Biochemist: What is the target?

Structural biologist: The molecular chaperone DnaJ from Adineta steineri, possibly just one domain of it.

Biochemist: The target sequence is MPTYICPRCNGSGKSNDTTAGCRPCKGTGNISGDLILCFRCEGNGKSKETTADCKSCSGTGAIPSSASMCSSCGGKGKSSGTTADCNTCNGKGYK

The starting minibinder is QKFTEADLERILGRSSKEIEILELFESESGKLVYATVRIDGETYRMQSYLNDNGIYPAPIFHQ

This is the structural model for those sequences.
């Protein structure tokens, strides 16, 4: 599977949030072509609600490119206007 | 919604009249966009992330 320039770090492999480097590309600046950025954490890998790893991507910041975005939550993994997990996708934001 | 049809025209180099948006998903902050579009009868899936300069780079297409 070919790789593409990681859209979160724009190829730099660096994270403004941490010294550990950009998570979706594992610090390389290139992400696997079968992966896209996780919608719930927006590629950060950390939960916005907590400091724990994002439940949707298990801390990787990336989800399968084949994923179908959940229309009920709009890919966010949360019920509209709340912090509660979307029941349709069980908080993943995708199916 | 921060991502617009004008962004699509700029990124794809085509008129918005030639682009049919089948799905459009925007992350909570609006920085991450996922779209399914049809162009010339072909369906494409794409994602783009707003960079620090406020520009959506060219999308990555998936099928």
């Amino acid at each position: 599977m070919p790789t593409y320039i990681c859209p979160r770090c724009n190829g730099s492999g660096k994270s403004n949030d941490t010294t550990a480097g950009c998570r979706p590309c594992k610090g390389t600046g290139n992400i696997s072509g079968d992966l896209i950025l996780c919608f719930r954490c927006e590629g950060n890998g950390k939960s916005k609600e907590t400091t724990a790893d994002c439940k949707s991507c298990s801390g990787t910041g990336a989800i399968p490119s084949s994923a179908s975005m959940c229309s009920s939550c709009g890919g966010k993994g949360k019920s509209s206007g709340t912090t509660a997990d979307c029941n349709t996708c069980n908080g993943k934001g995708y199916k | 919604q921060k991502f617009t049809e004008a962004d699509l025209e700029r990124i794809l180099g085509r008129s918005s009249k030639e682009i049919e948006i089948l799905e459009l998903f925007e992350s909570e902050s609006g920085k991450l966009v996922y779209a399914t579009v049809r162009i010339d009868g072909e369906t494409y899936r794409m994602q783009s992330y707003l960079n620090d300069n406020g520009i959506y780079p060219a999308p990555i297409f998936h099928q």

Where does it sit?

Structural biologist: Its strands cover the target's hydrophobic Ile36, Leu37, Phe39 and Met69, with the charged Glu42 and Lys78 nearby. These structures and binding effects may be plausible, but all are predicted rather than measured. Each step mutates the parent, the best binder so far.

Biochemist: What do Ser29Pro, Val33Trp and Tyr49Phe do?

Structural biologist: They come out behind in the prediction, with no reliable pose. Binder Ser29 hydrogen-bonds to target Glu42, and binder Tyr49 to target Arg8. Both hydroxyls disappear, which may matter more than changing the peripheral Val33.

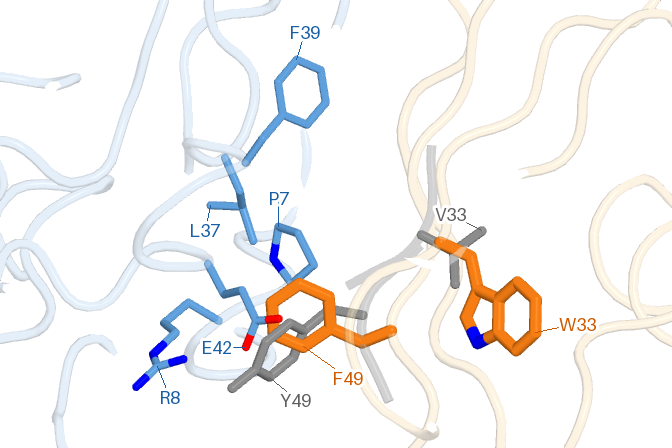
Tyr49Phe and Val33Trp near Arg8, Leu37 and Phe39, with old side chains gray, new ones orange and target residues blue. Dashes in these pictures mark polar contacts in a single prediction; a bond that most other predictions lack is treated as absent in the text.

Biochemist: And Leu32Val, Tyr49Gln and Asp52Val?

Structural biologist: Also behind, and the placement is uncertain. Leu32, on the binder's second strand, rests against target Leu37, Phe39 and Glu42. Valine may be too short, while glutamine lacks Tyr49's ring.

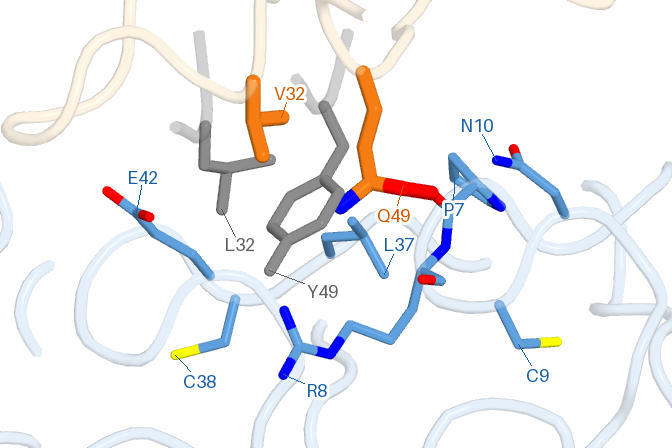
Tyr49Gln and Leu32Val near target Pro7, Arg8 and Leu37.

Biochemist: Ser27Glu, Ser29Met and Tyr34Arg?

Structural biologist: The prediction puts them behind, without a trustworthy pose. Both serines hydrogen-bond to the target's Glu42, which a new glutamate could repel. Arginine also brings charge to where Tyr34 meets a hydrophobic target patch.

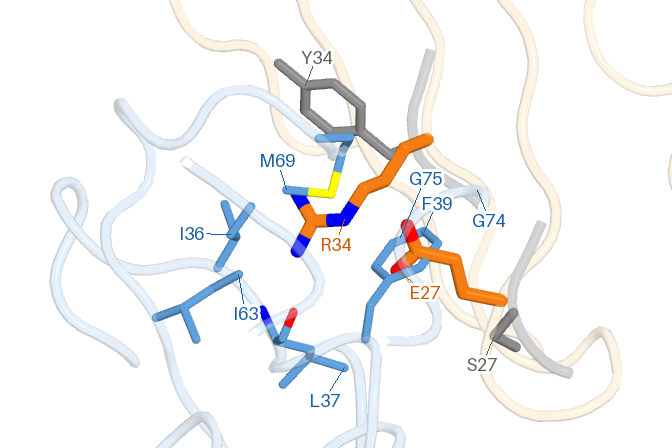
Tyr34Arg and Ser27Glu overlaid on the parent's pose, near target Ile36, Phe39 and Met69.

Biochemist: Ser29His with Pro57Arg?

Structural biologist: This pair comes out ahead in the prediction and becomes the parent. His29 gives up serine's side-chain hydrogen bond but keeps the backbone one, and lies against target Glu42 and Lys48. Binder Gly30 and Lys31 add backbone bonds to Glu42, though Tyr49 loses target Arg8. Arg57 makes no lasting contact, so the loop is the likelier explanation.

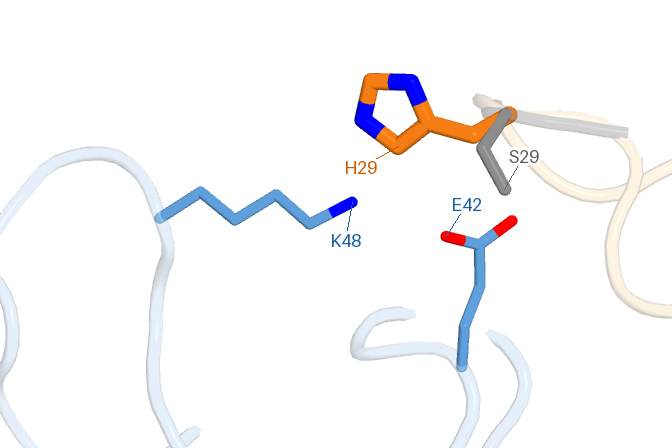
Ser29His beside target Glu42 and Lys48.

Biochemist: Gln47Phe with Ile55Arg?

Structural biologist: That comes out behind. Gln47, on the binder's third strand, touches target Ile36 and Leu37 and hydrogen-bonds to Leu37's backbone. Here phenylalanine keeps only Ile36, and binder Tyr34 loses a bond to target Ala67. Position 55 stays off the interface.

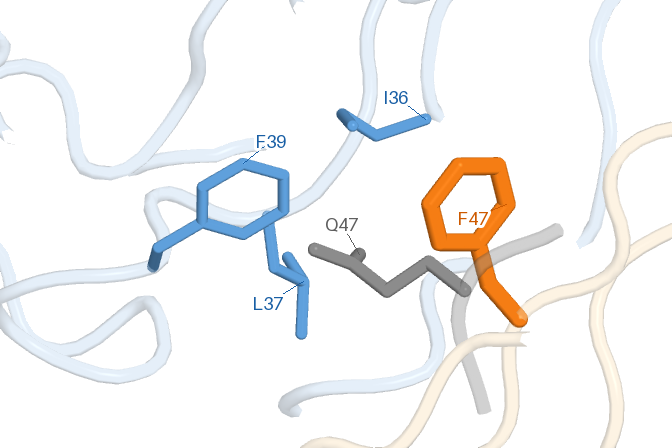
Gln47Phe near target Ile36, Leu37 and Phe39.

Biochemist: What about Leu32Met and Tyr49Asp?

Structural biologist: Far behind in the prediction, with no dependable pose. Both original residues touch target Leu37, and a flexible methionine and a small, charged aspartate may cover it poorly.

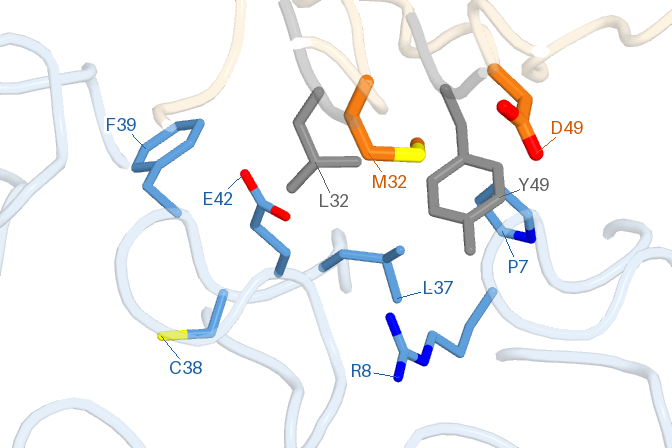
Leu32Met and Tyr49Asp near target Pro7, Leu37 and Phe39.

Biochemist: Phe25Gly and Glu28Ser?

Structural biologist: They fall behind. Glycine gives up the first-strand ring's contacts with target Phe39, Met69, Ser71 and Gly74. Ser28 hydrogen-bonds to Gly74 but forfeits the salt bridge to target Lys78, apparently a poor trade overall.

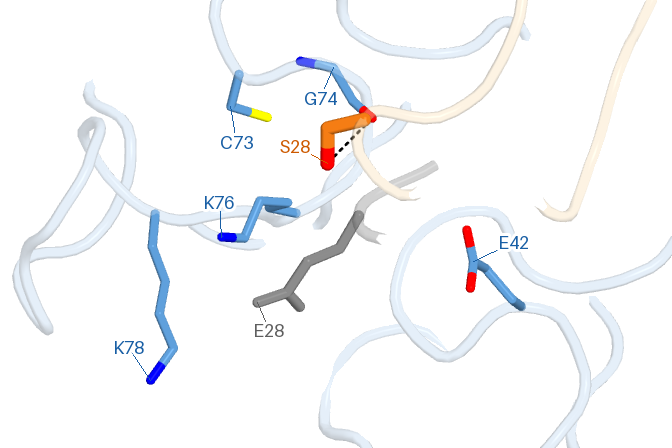
Glu28Ser near target Gly74, Lys76 and Lys78.

Biochemist: Leu32Glu with Arg45Phe?

Structural biologist: This variant comes out far behind, its position unresolved. Glutamate would put an acid beside target Glu42. Phenylalanine cannot reproduce Arg45's hydrogen bonds to target Ser68 and the backbone of Ser66 and Ala67.

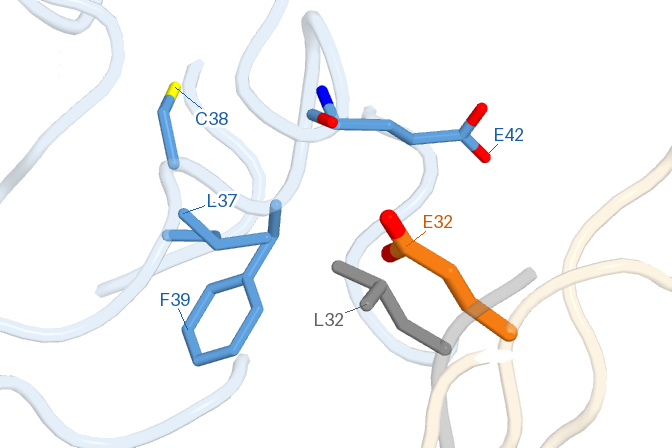
Leu32Glu near target Leu37, Phe39 and Glu42.

Biochemist: Phe25Met, Leu32Tyr and Tyr49Glu?

Structural biologist: Predicted far behind, with no convincing pose. All three originals cover hydrophobic target residues, so the blame cannot be divided.

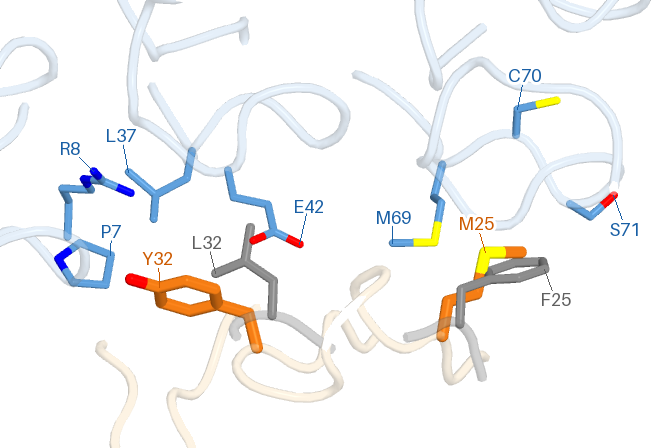
Phe25Met and Leu32Tyr near target Leu37, Glu42 and Met69.

Biochemist: How do Glu28Asp and Gln47Met fare?

Structural biologist: They trail the parent. The shorter acid switches its salt bridge from target Lys78 to Lys76. Methionine retains target Ile36 and Leu37 but cannot make glutamine's hydrogen bond. Binder Glu26, Gly30 and Tyr34 also lose hydrogen bonds, which may contribute.

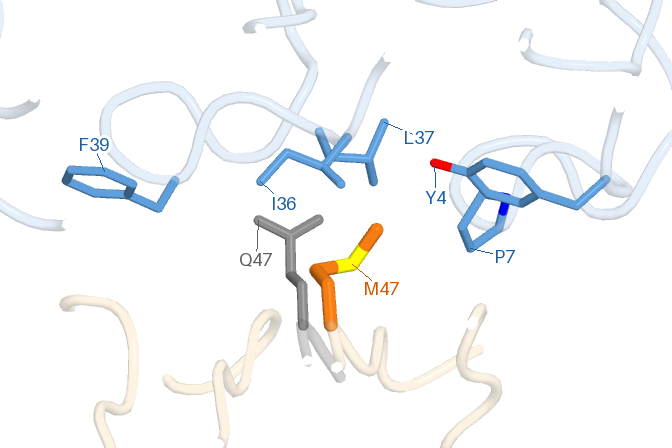
Gln47Met near target Ile36 and Leu37.

Biochemist: Gly30Asp with Tyr34His?

Structural biologist: Behind in the prediction, and the binder sits differently. Asp30 loses glycine's backbone bond to target Glu42, perhaps through repulsion. The more polar His34 keeps none of tyrosine's contacts with target Phe39, Met69 and Ala67.

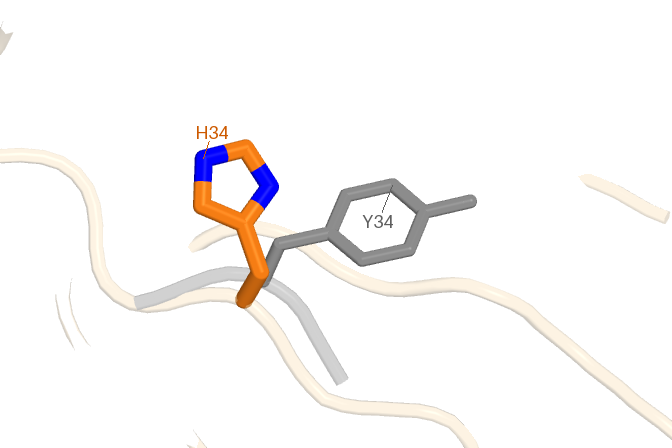
Tyr34His, with the old binder overlaid on the new pose and no target residue close enough to draw.

Biochemist: Gln1Met, His29Ser and Arg57Pro?

Structural biologist: They come out behind. Ser29 regains its side-chain bond to target Glu42, but binder Gly30 and Lys31 let go of it. Positions 1 and 57 have no stable partners, which suggests that histidine helps organize this loop.

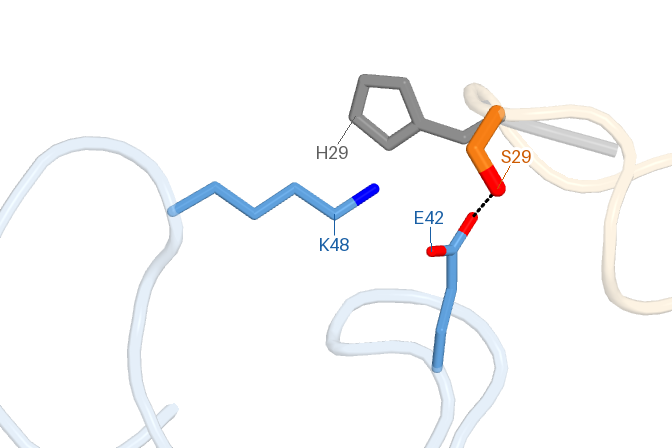
His29Ser beside target Glu42 and Lys48.

Biochemist: Leu32His and Tyr34Pro?

Structural biologist: The prediction leaves them far behind, with no credible pose. Both originals lie against target Phe39. Histidine adds polarity there, and proline, lacking a backbone NH, could disrupt the binder's second strand.

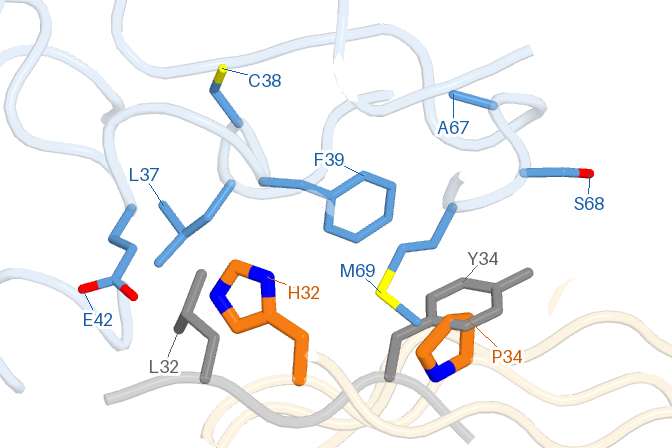
Leu32His and Tyr34Pro near target Leu37, Phe39 and Met69.

Biochemist: Glu28Tyr and Leu32Tyr?

Structural biologist: These land behind, in a shifted pose. Tyr28 bonds backbone to backbone with target Phe39 and touches Arg40 and Lys76, but the Lys78 salt bridge is gone. Tyr32 loses contact with Phe39, perhaps because its ring fits less well than leucine.

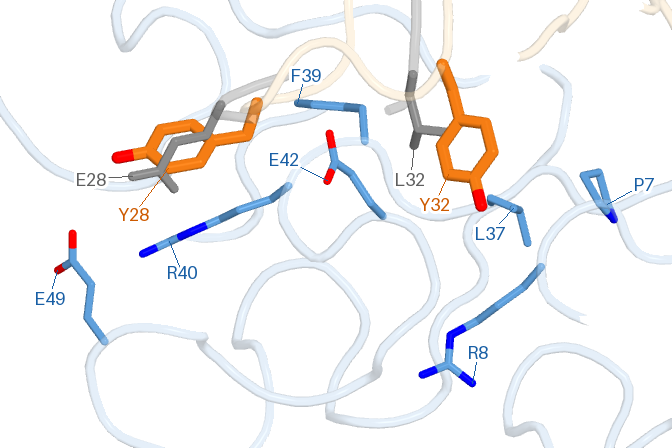
Leu32Tyr and Glu28Tyr near target Leu37, Phe39 and Arg40.

Biochemist: Arg45Glu with Tyr49Lys?

Structural biologist: Behind again in the prediction. Glu45 only grazes target Ser66, Ala67 and Ser68, since a carboxylate cannot donate arginine's hydrogen bonds. Lys49 bonds to target Pro7's backbone but loses tyrosine's contacts with Arg8 and Leu37.

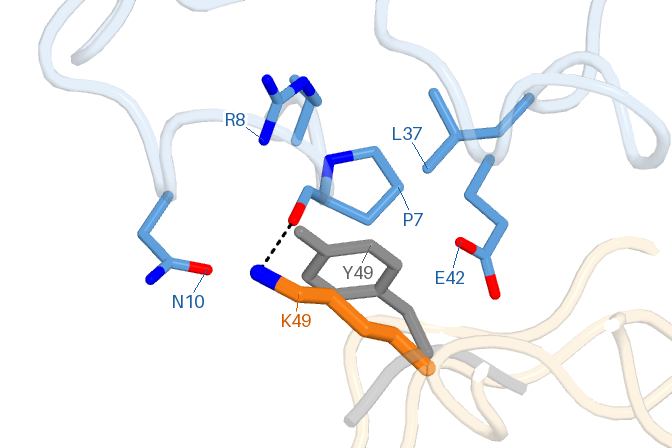
Tyr49Lys near target Pro7, Arg8 and Leu37.

Biochemist: Phe25Glu, His29Ser and Gln47His?

Structural biologist: They come out far behind, and no pose is reliable. Glutamate replaces a ring that lay against target Phe39 and Met69, a likely cost, though the loop and third-strand mutations could also contribute.

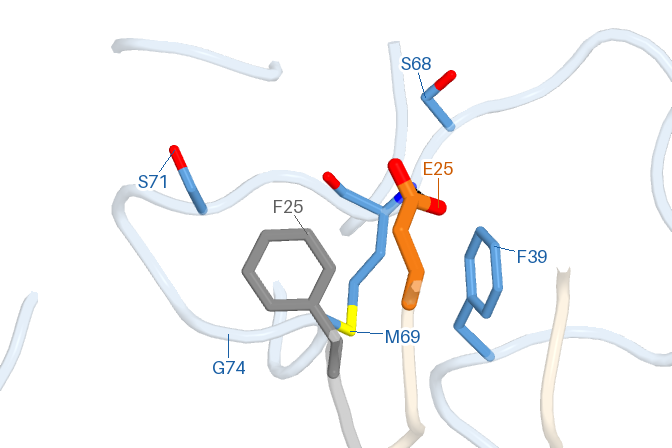
Phe25Glu near target Phe39, Met69 and Gly74.

Biochemist: Tyr34Leu, Gln47Phe and Tyr56Trp?

Structural biologist: This trio comes out far ahead in the prediction and becomes the parent. Leu34 drops tyrosine's bond to target Ala67 but touches Ile36 as well as Phe39 and Met69. Phe47 exchanges glutamine's hydrogen bond for contact spanning target Tyr4, Ile36, Leu37 and Phe39. Binder Glu28 gains a backbone bond with Phe39, while Phe25 slips off that residue.

Biochemist: Why does Gln47Phe fare differently now?

Structural biologist: Earlier it accompanied Tyr34, and the smaller leucine may leave room for the ring to settle. That is an inference, since nothing isolates these mutations, including Trp56, which has no persistent target contact.

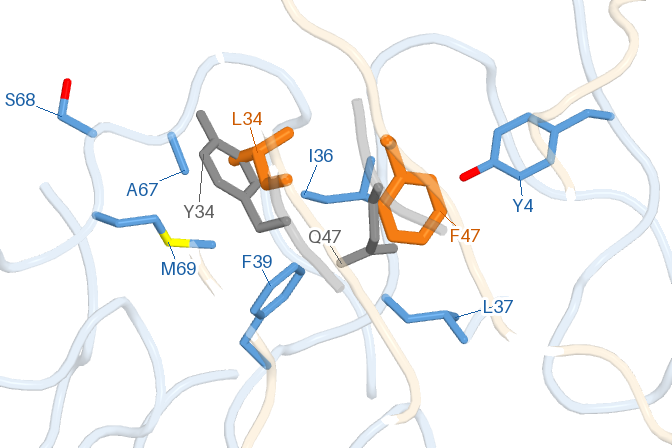
Tyr34Leu and Gln47Phe near target Tyr4, Ile36, Leu37 and Phe39.

Biochemist: Glu28Tyr, Leu32Phe and Phe47Leu?

Structural biologist: Far behind the new parent. Leu47 reaches only target Ile36, which binder Leu34 now loses, and Tyr28 gives up the salt bridge to target Lys78. Phe32 adds contact with target Cys38, evidently not enough to compensate.

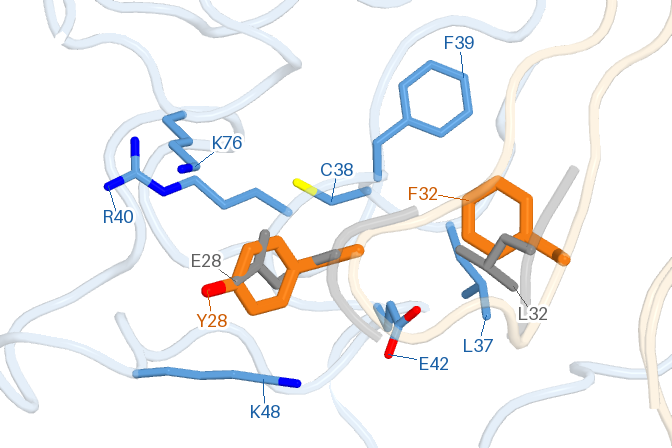
Glu28Tyr and Leu32Phe near target Leu37, Phe39 and Arg40.

Biochemist: Ser27Gln, Arg45Ser and Phe47Leu?

Structural biologist: The prediction places them far behind, with no secure pose. The central ring goes, serine is probably too short for Arg45's bonds to the target backbone, and glutamine may crowd target Glu42.

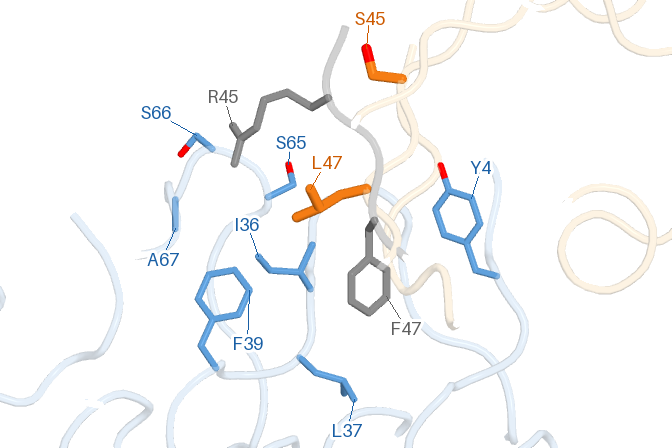
Phe47Leu and Arg45Ser near target Ile36, Phe39 and Ser66.

Biochemist: Which design is best overall?

Structural biologist: The one carrying Ser29His, Tyr34Leu, Gln47Phe, Tyr56Trp and Pro57Arg. It comes out far ahead of the start in the prediction, with a confidently modelled interface. Its sequence is QKFTEADLERILGRSSKEIEILELFESEHGKLVLATVRIDGETYRMFSYLNDNGIWRAPIFHQ

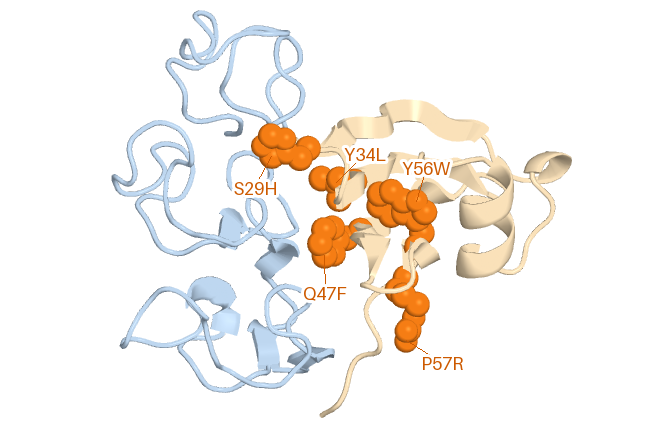
The final complex, with the target pale blue, the binder pale orange and side chains that differ from the start as orange spheres.

Biochemist: So what does this target want from a binder?

Structural biologist: The predictions favor a hydrophobic center, with binder Leu32, Leu34 and Phe47 covering target Ile36, Leu37 and Phe39. Every variant replacing Leu32 falls behind, and Phe47 comes out ahead only in the combination containing Leu34. At the edges, they favor rings at binder 25 and 49, against target Met69 and Pro7 respectively.

They also favor hydrogen-bond donors around target Glu42, supplied by binder Ser27 and the backbone of His29, Gly30 and Lys31. Binder Glu28 pairs with target Lys78, and Arg45 reaches the backbone of target Ser66 and Ala67.

They disfavor acids near target Glu42, charge or proline in the hydrophobic center, and shrinking Phe47. Since the mutations always come in groups, each single-position preference remains an inference.